Side-chain substitutions in a minibinder against a Rickettsia ankyrin repeat protein

The target is an ankyrin repeat domain-containing protein from Rickettsia.

Target sequence: MFEKLIEAIKAENTAEAQKLIAQMDTNELSKVNNDGDTTLSLAVLYRLEKVCELLIPRMSEQAINHIDNQWQHSFKYS

Starting binder sequence: QMAEYIREAKETKALLEELAKSARSPPNAFLIEVLIRMIEKSEPEALEKIKIQAENLKKEVEKELAK

Co-folded model of the target and the binder:
């Protein structure tokens, strides 16, 4: 489910992303892939406003905070 | 209860509007606008998550300005 949602976001397939989000729980929505991406970070990157609105209330605080840690990590190595 | 929500939402929206003036990263600017619109829709269950994200964005913008 998480991998399918990531692919729908990357394809900018908002309808498929909404369908998947409705079937997923907080744990699935809050996963982080090996590249450090979350569902929210990719939805922001691809500018999918409706997907962001659906994700923000449902994601764990840890997953929300992960975007901030990823920015900090990038600054340390740049 | 309702008065506290309205006050917290107004404070959070004011913070986000200030951050929108300073944000230089396109992903951060986009997320700020999404959060503002969510507050305007009066979704009380989302406010706690919006507040957390607003604090993260504040830290990100502060780092951008310090550079």
């Amino acid at each position: 489910m998480f991998e399918k949602l990531i692919e729908a976001i990357k394809a900018e397939n908002t309808a498929e992303a909404q369908k998947l989000i409705a079937q997923m729980d907080t744990n699935e929505l809050s996963k982080v892939n090996n590249d450090g991406d979350t569902t929210l970070s990719l939805a922001v990157l691809y500018r999918l406003e409706k997907v962001c609105e659906l994700l923000i209330p449902r994601m764990s605080e840890q997953a929300i905070n992960h975007i901030d840690n990823q920015w900090q990590h990038s600054f340390k190595y740049s | 209860q309702m008065a506290e929500y309205i006050r917290e939402a107004k404070e959070t929206k004011a913070l986000l509007e200030e951050l929108a003036k300073s944000a230089r990263s396109p992903p951060n600017a986009f997320l700020i606008e999404v959060l503002i619109r969510m507050i305007e829709k009066s979704e009380p269950e989302a406010l706690e998550k919006i507040k957390i994200q607003a604090e993260n964005l504040k830290k990100e913008v502060e780092k951008e300005l310090a550079k």

All structures and binding effects described here are predicted by a model, and none has been measured in an experiment.

The first step makes the substitution F30->Y in helix 2 of the binder, and the variant scores level with the starting design, so F30 stays. Both rings rest against target V44, R47 and E49, and tyrosine adds hydrogen bonds to the backbone of the latter two. Those bonds bring no evident gain, which suggests that the ring does the useful work.

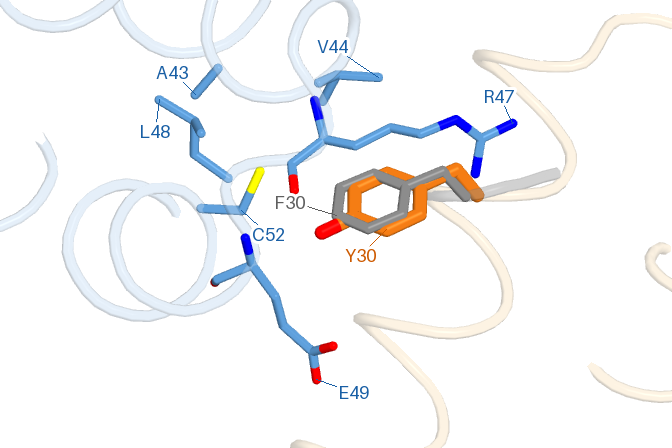
F30->Y near target V44, R47 and E49, with the old side chain gray, the new one orange and target residues blue. These views use one predicted model apiece and draw its polar contacts as dashes; the description keeps to bonds found in a majority of the models.

The pair V34->K/E60->L is strongly disfavored by the calculation and is dropped. In the starting design, binder V34 in helix 2 touches target E49, and binder E60 in helix 3 lies near the like-charged target D68. Both substitutions look reasonable on charge alone, but the variant cannot be placed reliably on the target, so contacts cannot show which is responsible.

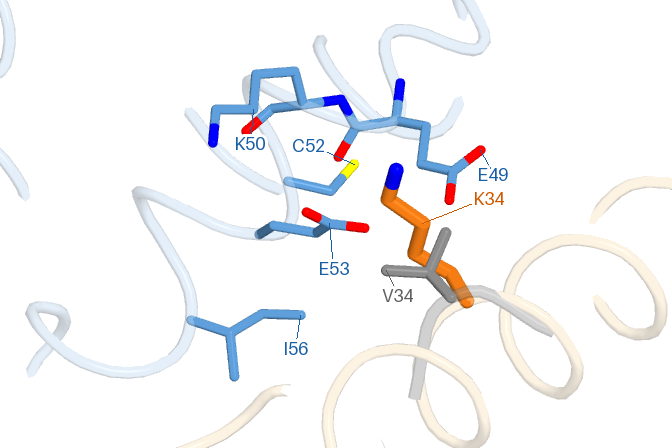
V34->K laid onto the earlier design's pose, near target E49, C52 and E53.

F30->M/K49->P scores below the starting design. Methionine keeps the ring's neighbors and adds target C52. Binder K49, in helix 3, lies along target I56, P57 and I64 and hydrogen bonds to the backbone of P57 and M59, whereas proline only grazes I56. Proline also tends to distort helices, making it the likelier cause, though the pair does not isolate it.

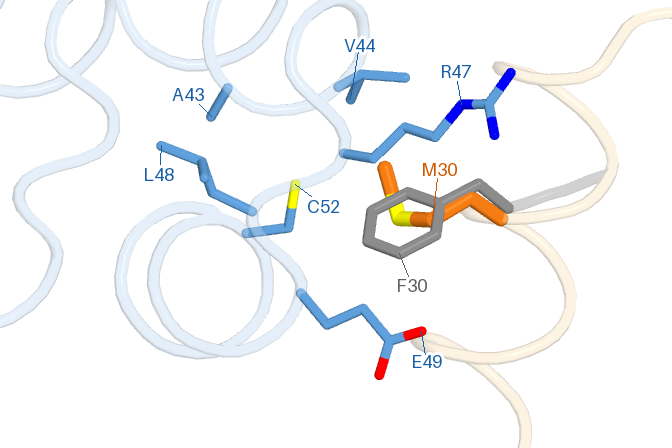
F30->M beside target V44, R47, E49 and C52.

On its own, V34->Y is predicted to be very harmful. Valine sits against target E49, but with tyrosine the model finds no dependable arrangement of the two proteins. A bulky ring may simply not fit where helix 2 meets this part of the target.

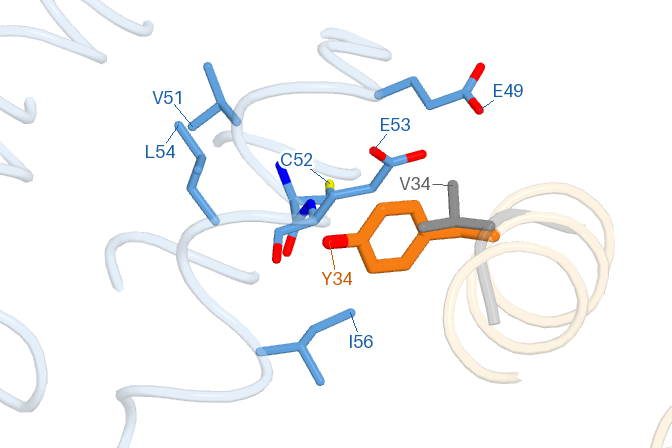
V34->Y laid onto the earlier design's pose, near target E49, C52, E53 and I56.

Q53->L, in helix 3, is favored by the calculation, and this variant becomes the best design so far. Glutamine touches only target I64, while leucine reaches L40, I56 and I64 together. These three form a hydrophobic patch, which a nonpolar side chain probably covers better than an amide that needs hydrogen-bond partners. Nearby contacts shift too: binder L31 gains target W71, for example, while binder L35 loses target I56.

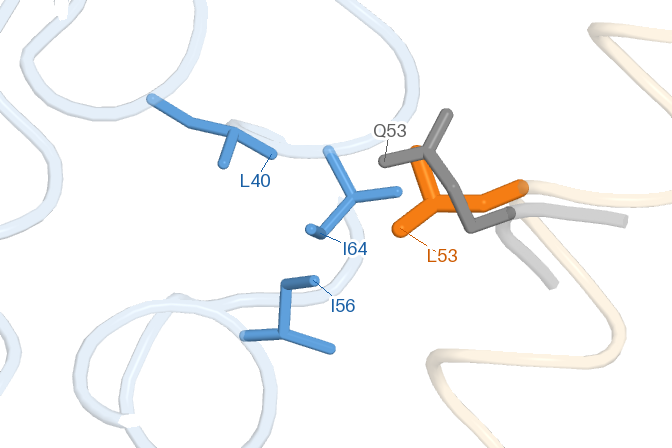
Q53->L among target L40, I56 and I64.

Made in the design carrying L53, V34->R scores below it and is not kept. Arginine retains the contact with target E49 and forms salt bridges to E49 and E53, but binder R37 loses its own bridge to E49. The new charge appears to displace an existing partner, so a salt bridge gained need not be a net benefit.

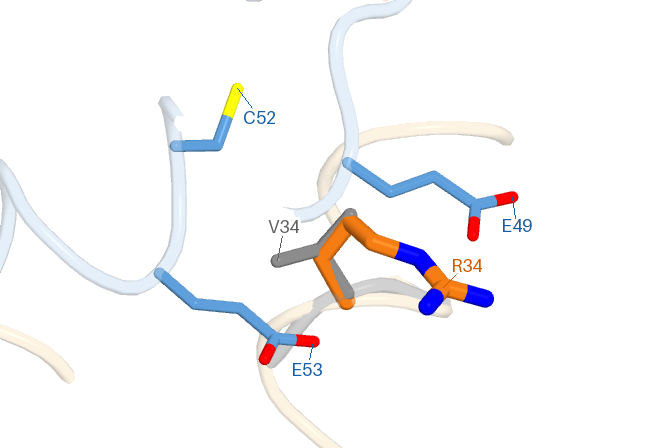
V34->R beside target E49, C52 and E53.

The calculation strongly disfavors F30->Q. In the best design so far, phenylalanine spans target V44, R47, L48 and E49, and glutamine holds on to R47 alone. Binder L53 also loses target L40. Even charged target residues offer nonpolar carbon along their side chains, and a broad ring presumably covers this surface better than a narrow polar group.

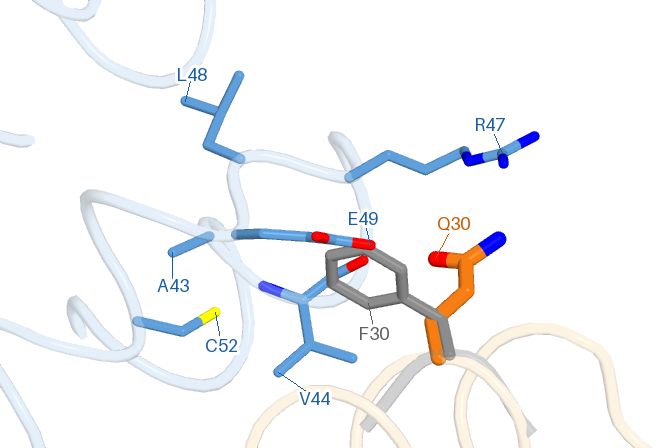
F30->Q near target V44, R47, L48 and E49.

N28->V/E60->H is predicted to be harmless but no improvement, and neither substitution is carried forward. Valine, in helix 2, turns a glancing contact with target W71 into a fuller one. Histidine leans on W71 as the glutamate does, without placing a negative charge near target D68. The contacts do not explain why these apparent gains leave the outcome unchanged.

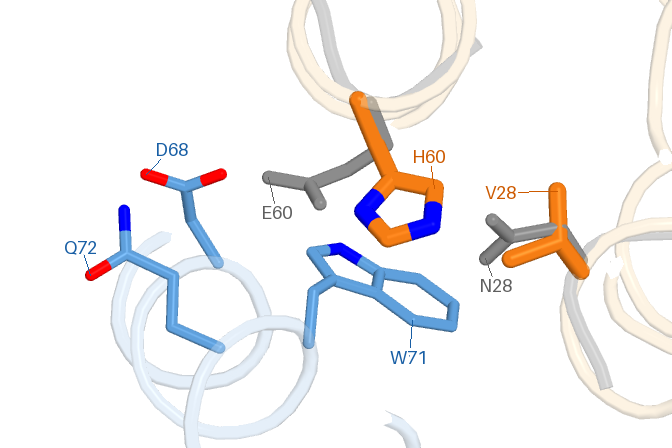
N28->V/E60->H with target D68, W71 and Q72.

With E45->L in helix 3, the variant scores about the same as the best design so far, and E45 remains. Either side chain only brushes target P57. Added hydrophobicity seems to offer little where there is almost no target surface to bury it against.

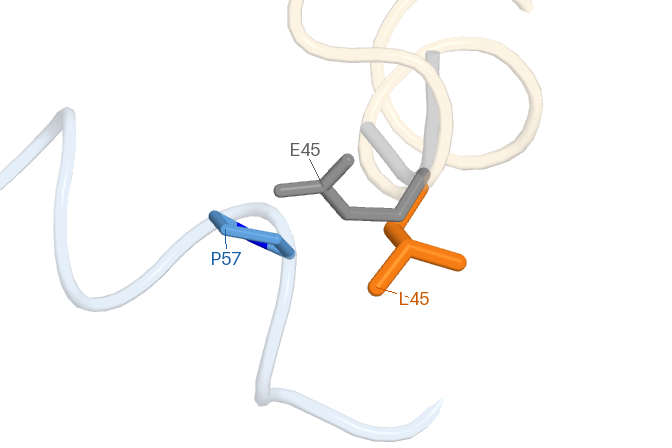
E45->L near target P57.

The step I52->Q/L53->Y is disfavored by the calculation. Glutamine keeps the isoleucine's contact with target I64 but gives up E61. Tyrosine still covers target L40, I56 and I64 and adds a hydrogen bond to the I56 backbone, yet binder K49 loses its bond to the backbone of target P57 and its contacts with I56 and E61. Disturbing this neighbor may cost more than the new bond returns.

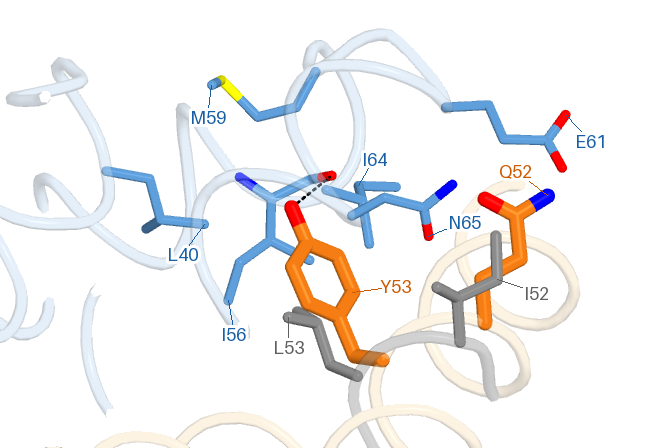
I52->Q/L53->Y with target L40, I56, E61 and I64.

V34->W/L53->Y scores far below the best design so far. Large rings replace the valine against target E49 and the leucine on the hydrophobic patch, and the resulting complex is too uncertain for its contacts to be read. Crowding at binder position 34 would fit the result for V34->Y alone, although Y53 may contribute.

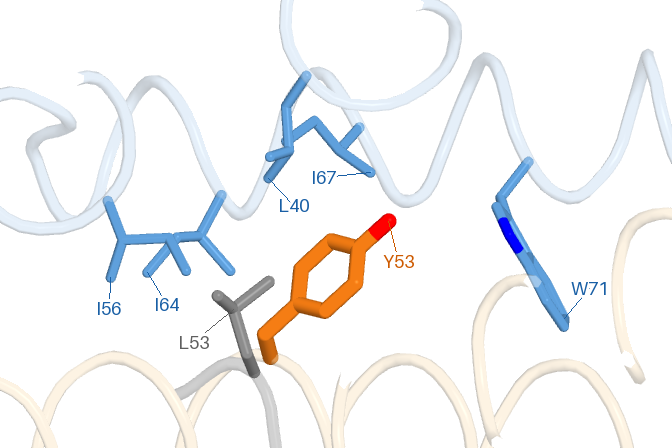
L53->Y near target L40, I56, I64 and W71.

S22->K/K67->Q is predicted to be helpful, and both substitutions join L53 in the best design so far. Binder position 22 lies in helix 1 and position 67 at the chain's end, and neither has a lasting contact with the target before or after. The contacts do not explain the gain, and it cannot be assigned to either substitution.

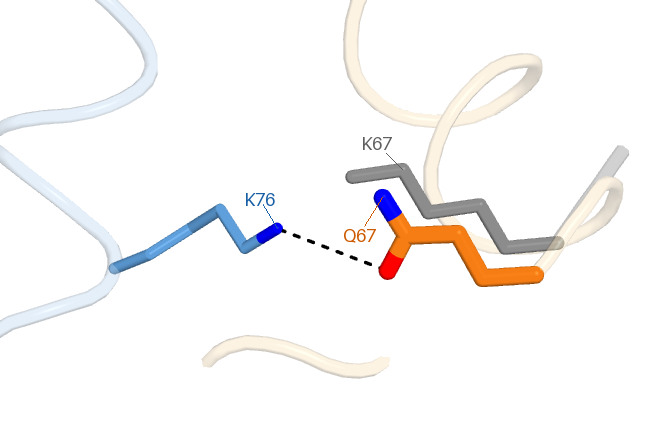
K67->Q shown with target K76.

L31->E, in helix 2, is heavily disfavored by the calculation. Leucine rests against target V44, while the glutamate variant has no trustworthy placement on the target. A likely reason is the cost of stripping water from a carboxylate to set it against a nonpolar surface.

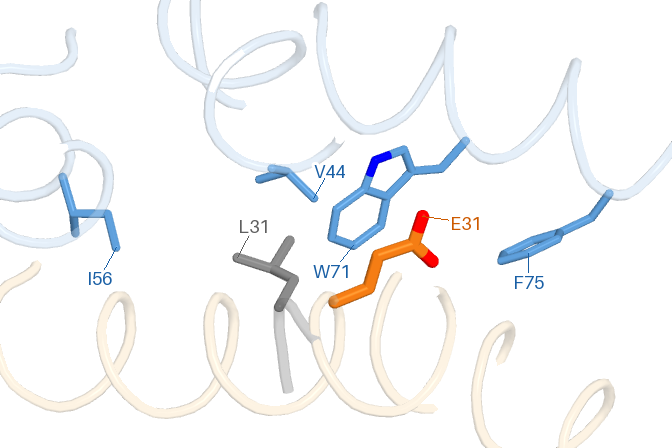
L31->E near target V44, I56, W71 and F75.

The variant with P27->A/S42->G scores above the best design so far and takes its place. Alanine in helix 2 skims target V44 and R47 just as proline does, and binder loop position 42 makes no consistent target contact with either residue. Both substitutions alter backbone freedom, so the helices may settle more comfortably, but the contacts themselves reveal no cause.

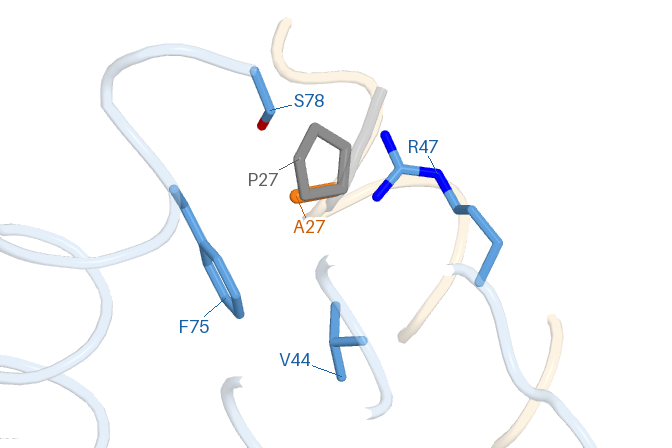
P27->A near target V44, R47, F75 and S78.

P26->K/K49->D is predicted to be very harmful. Binder position 26 stays at the fringe, near target R47. At position 49, lysine contacts target I56 and E61 and hydrogen bonds to the backbone of P57 and M59, whereas aspartate makes only faint contacts. It is short and cannot donate hydrogen bonds to backbone carbonyls, which plausibly accounts for the loss, though K26 is not tested separately.

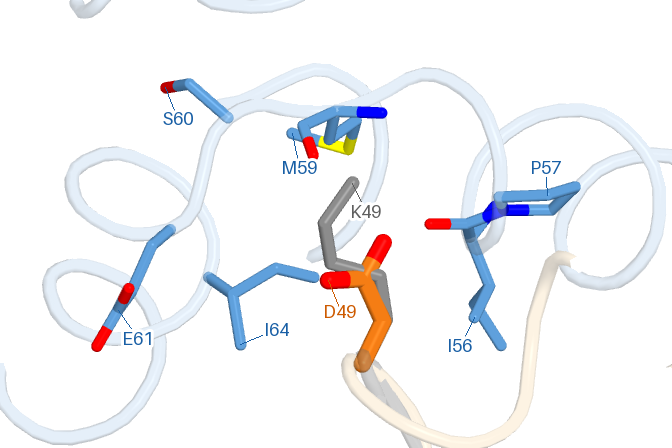
K49->D beside target I56, P57, M59 and E61.

The calculation is indifferent to N28->M/L31->V, so the binder keeps N28 and L31. Methionine stays against target W71 but lacks the hydrogen bond that asparagine now makes to it. Valine touches target V44 and W71, as leucine does. In this pairing, at least, the bond seems dispensable and a smaller aliphatic residue serves at position 31.

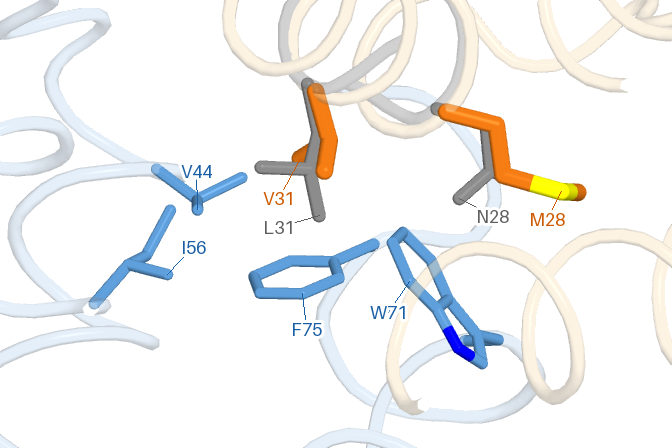
N28->M/L31->V with target V44, W71 and F75.

A27->W/L31->Y scores far below the best design so far. Tryptophan lies against target V44 and L45, where alanine hardly reaches the surface, and tyrosine adds target L40 and I67 to leucine's partners, V44 and W71. The wider contact does not explain the result. One possibility is that two large rings a helical turn apart strain the fit of helix 2.

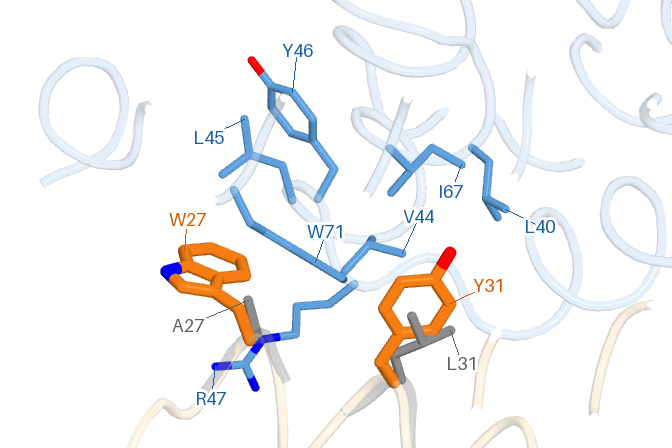
A27->W/L31->Y among target L40, V44, L45, I67 and W71.

K49->N/N56->Y, both in helix 3, is predicted to be harmful. Asparagine hydrogen bonds to the backbone of target I56 and M59 and touches I64, but lacks lysine's bond to P57 and its contact with E61. At binder position 56, previously in only light contact, tyrosine bonds to target N65 and rests against N65 and D68. Losing the long lysine may outweigh these additions, though either substitution could be responsible.

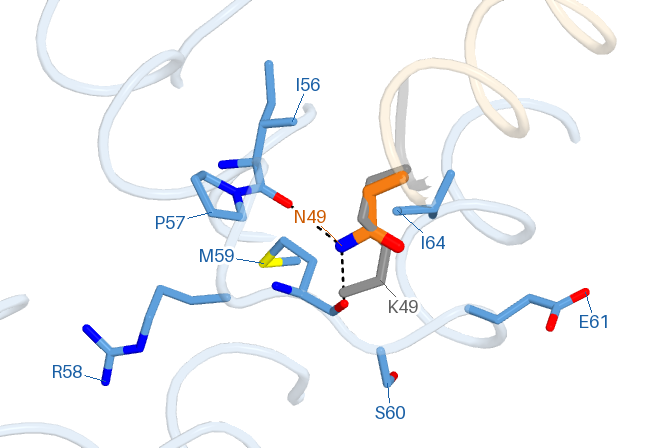
K49->N near target I56, P57, M59, E61 and I64.

The pair A27->S/F30->N is strongly disfavored by the calculation. Serine picks up target W71. Asparagine touches target R47 and hydrogen bonds to the V44 backbone, but the ring's packing against V44 and E49 is gone. As with F30->Q, a small amide appears to be a poor replacement for an aromatic face.

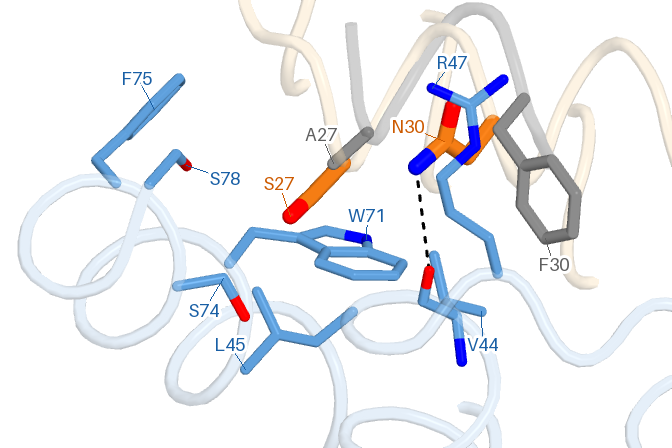
A27->S/F30->N with target V44, R47 and W71.

The best design overall carries S22->K/P27->A/S42->G/Q53->L/K67->Q. It scores far above the starting design, and its interface is predicted with confidence.

Final binder sequence: QMAEYIREAKETKALLEELAKKARSPANAFLIEVLIRMIEKGEPEALEKIKILAENLKKEVEKELAQ

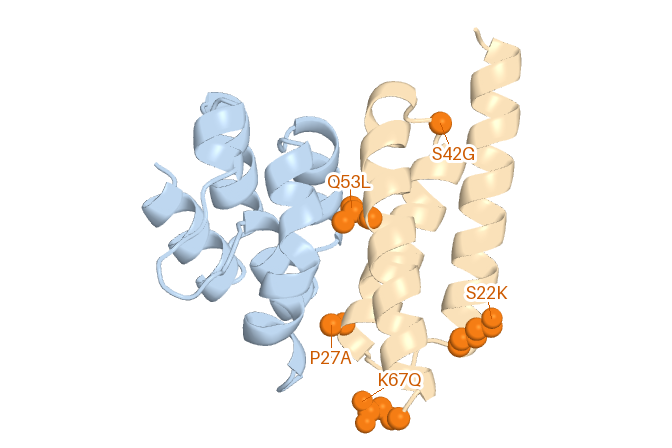
The whole final complex, with the target pale blue, the binder pale orange and the side chains that differ from the start as orange spheres.

Against this target, the predictions favor a binder that presents well-fitted nonpolar side chains along two helices. On helix 2, they favor an aromatic ring, F or Y, at position 30 over target V44, R47 and E49, an aliphatic residue at 31 against target V44 and W71, and a compact valine at 34. Binder R37 and K41 form modelled salt bridges with target E49 and E53, though neither is varied. On helix 3, the preference is for leucine at 53 on the target's L40, I56 and I64 patch. Paired substitutions also support keeping binder I52 and K49, the latter reaching the backbone of target P57 and M59. The binder pairs K22 with Q67 and A27 with G42 are favored for reasons the contacts leave open.

The predictions argue against long or bulky residues at binder position 34, amides at 30, a negative charge at 31, and large rings at 27 and 31 together. Additional hydrogen bonds, salt bridges or contacts do not by themselves improve predicted binding, especially when they displace an interaction that a neighboring residue already makes.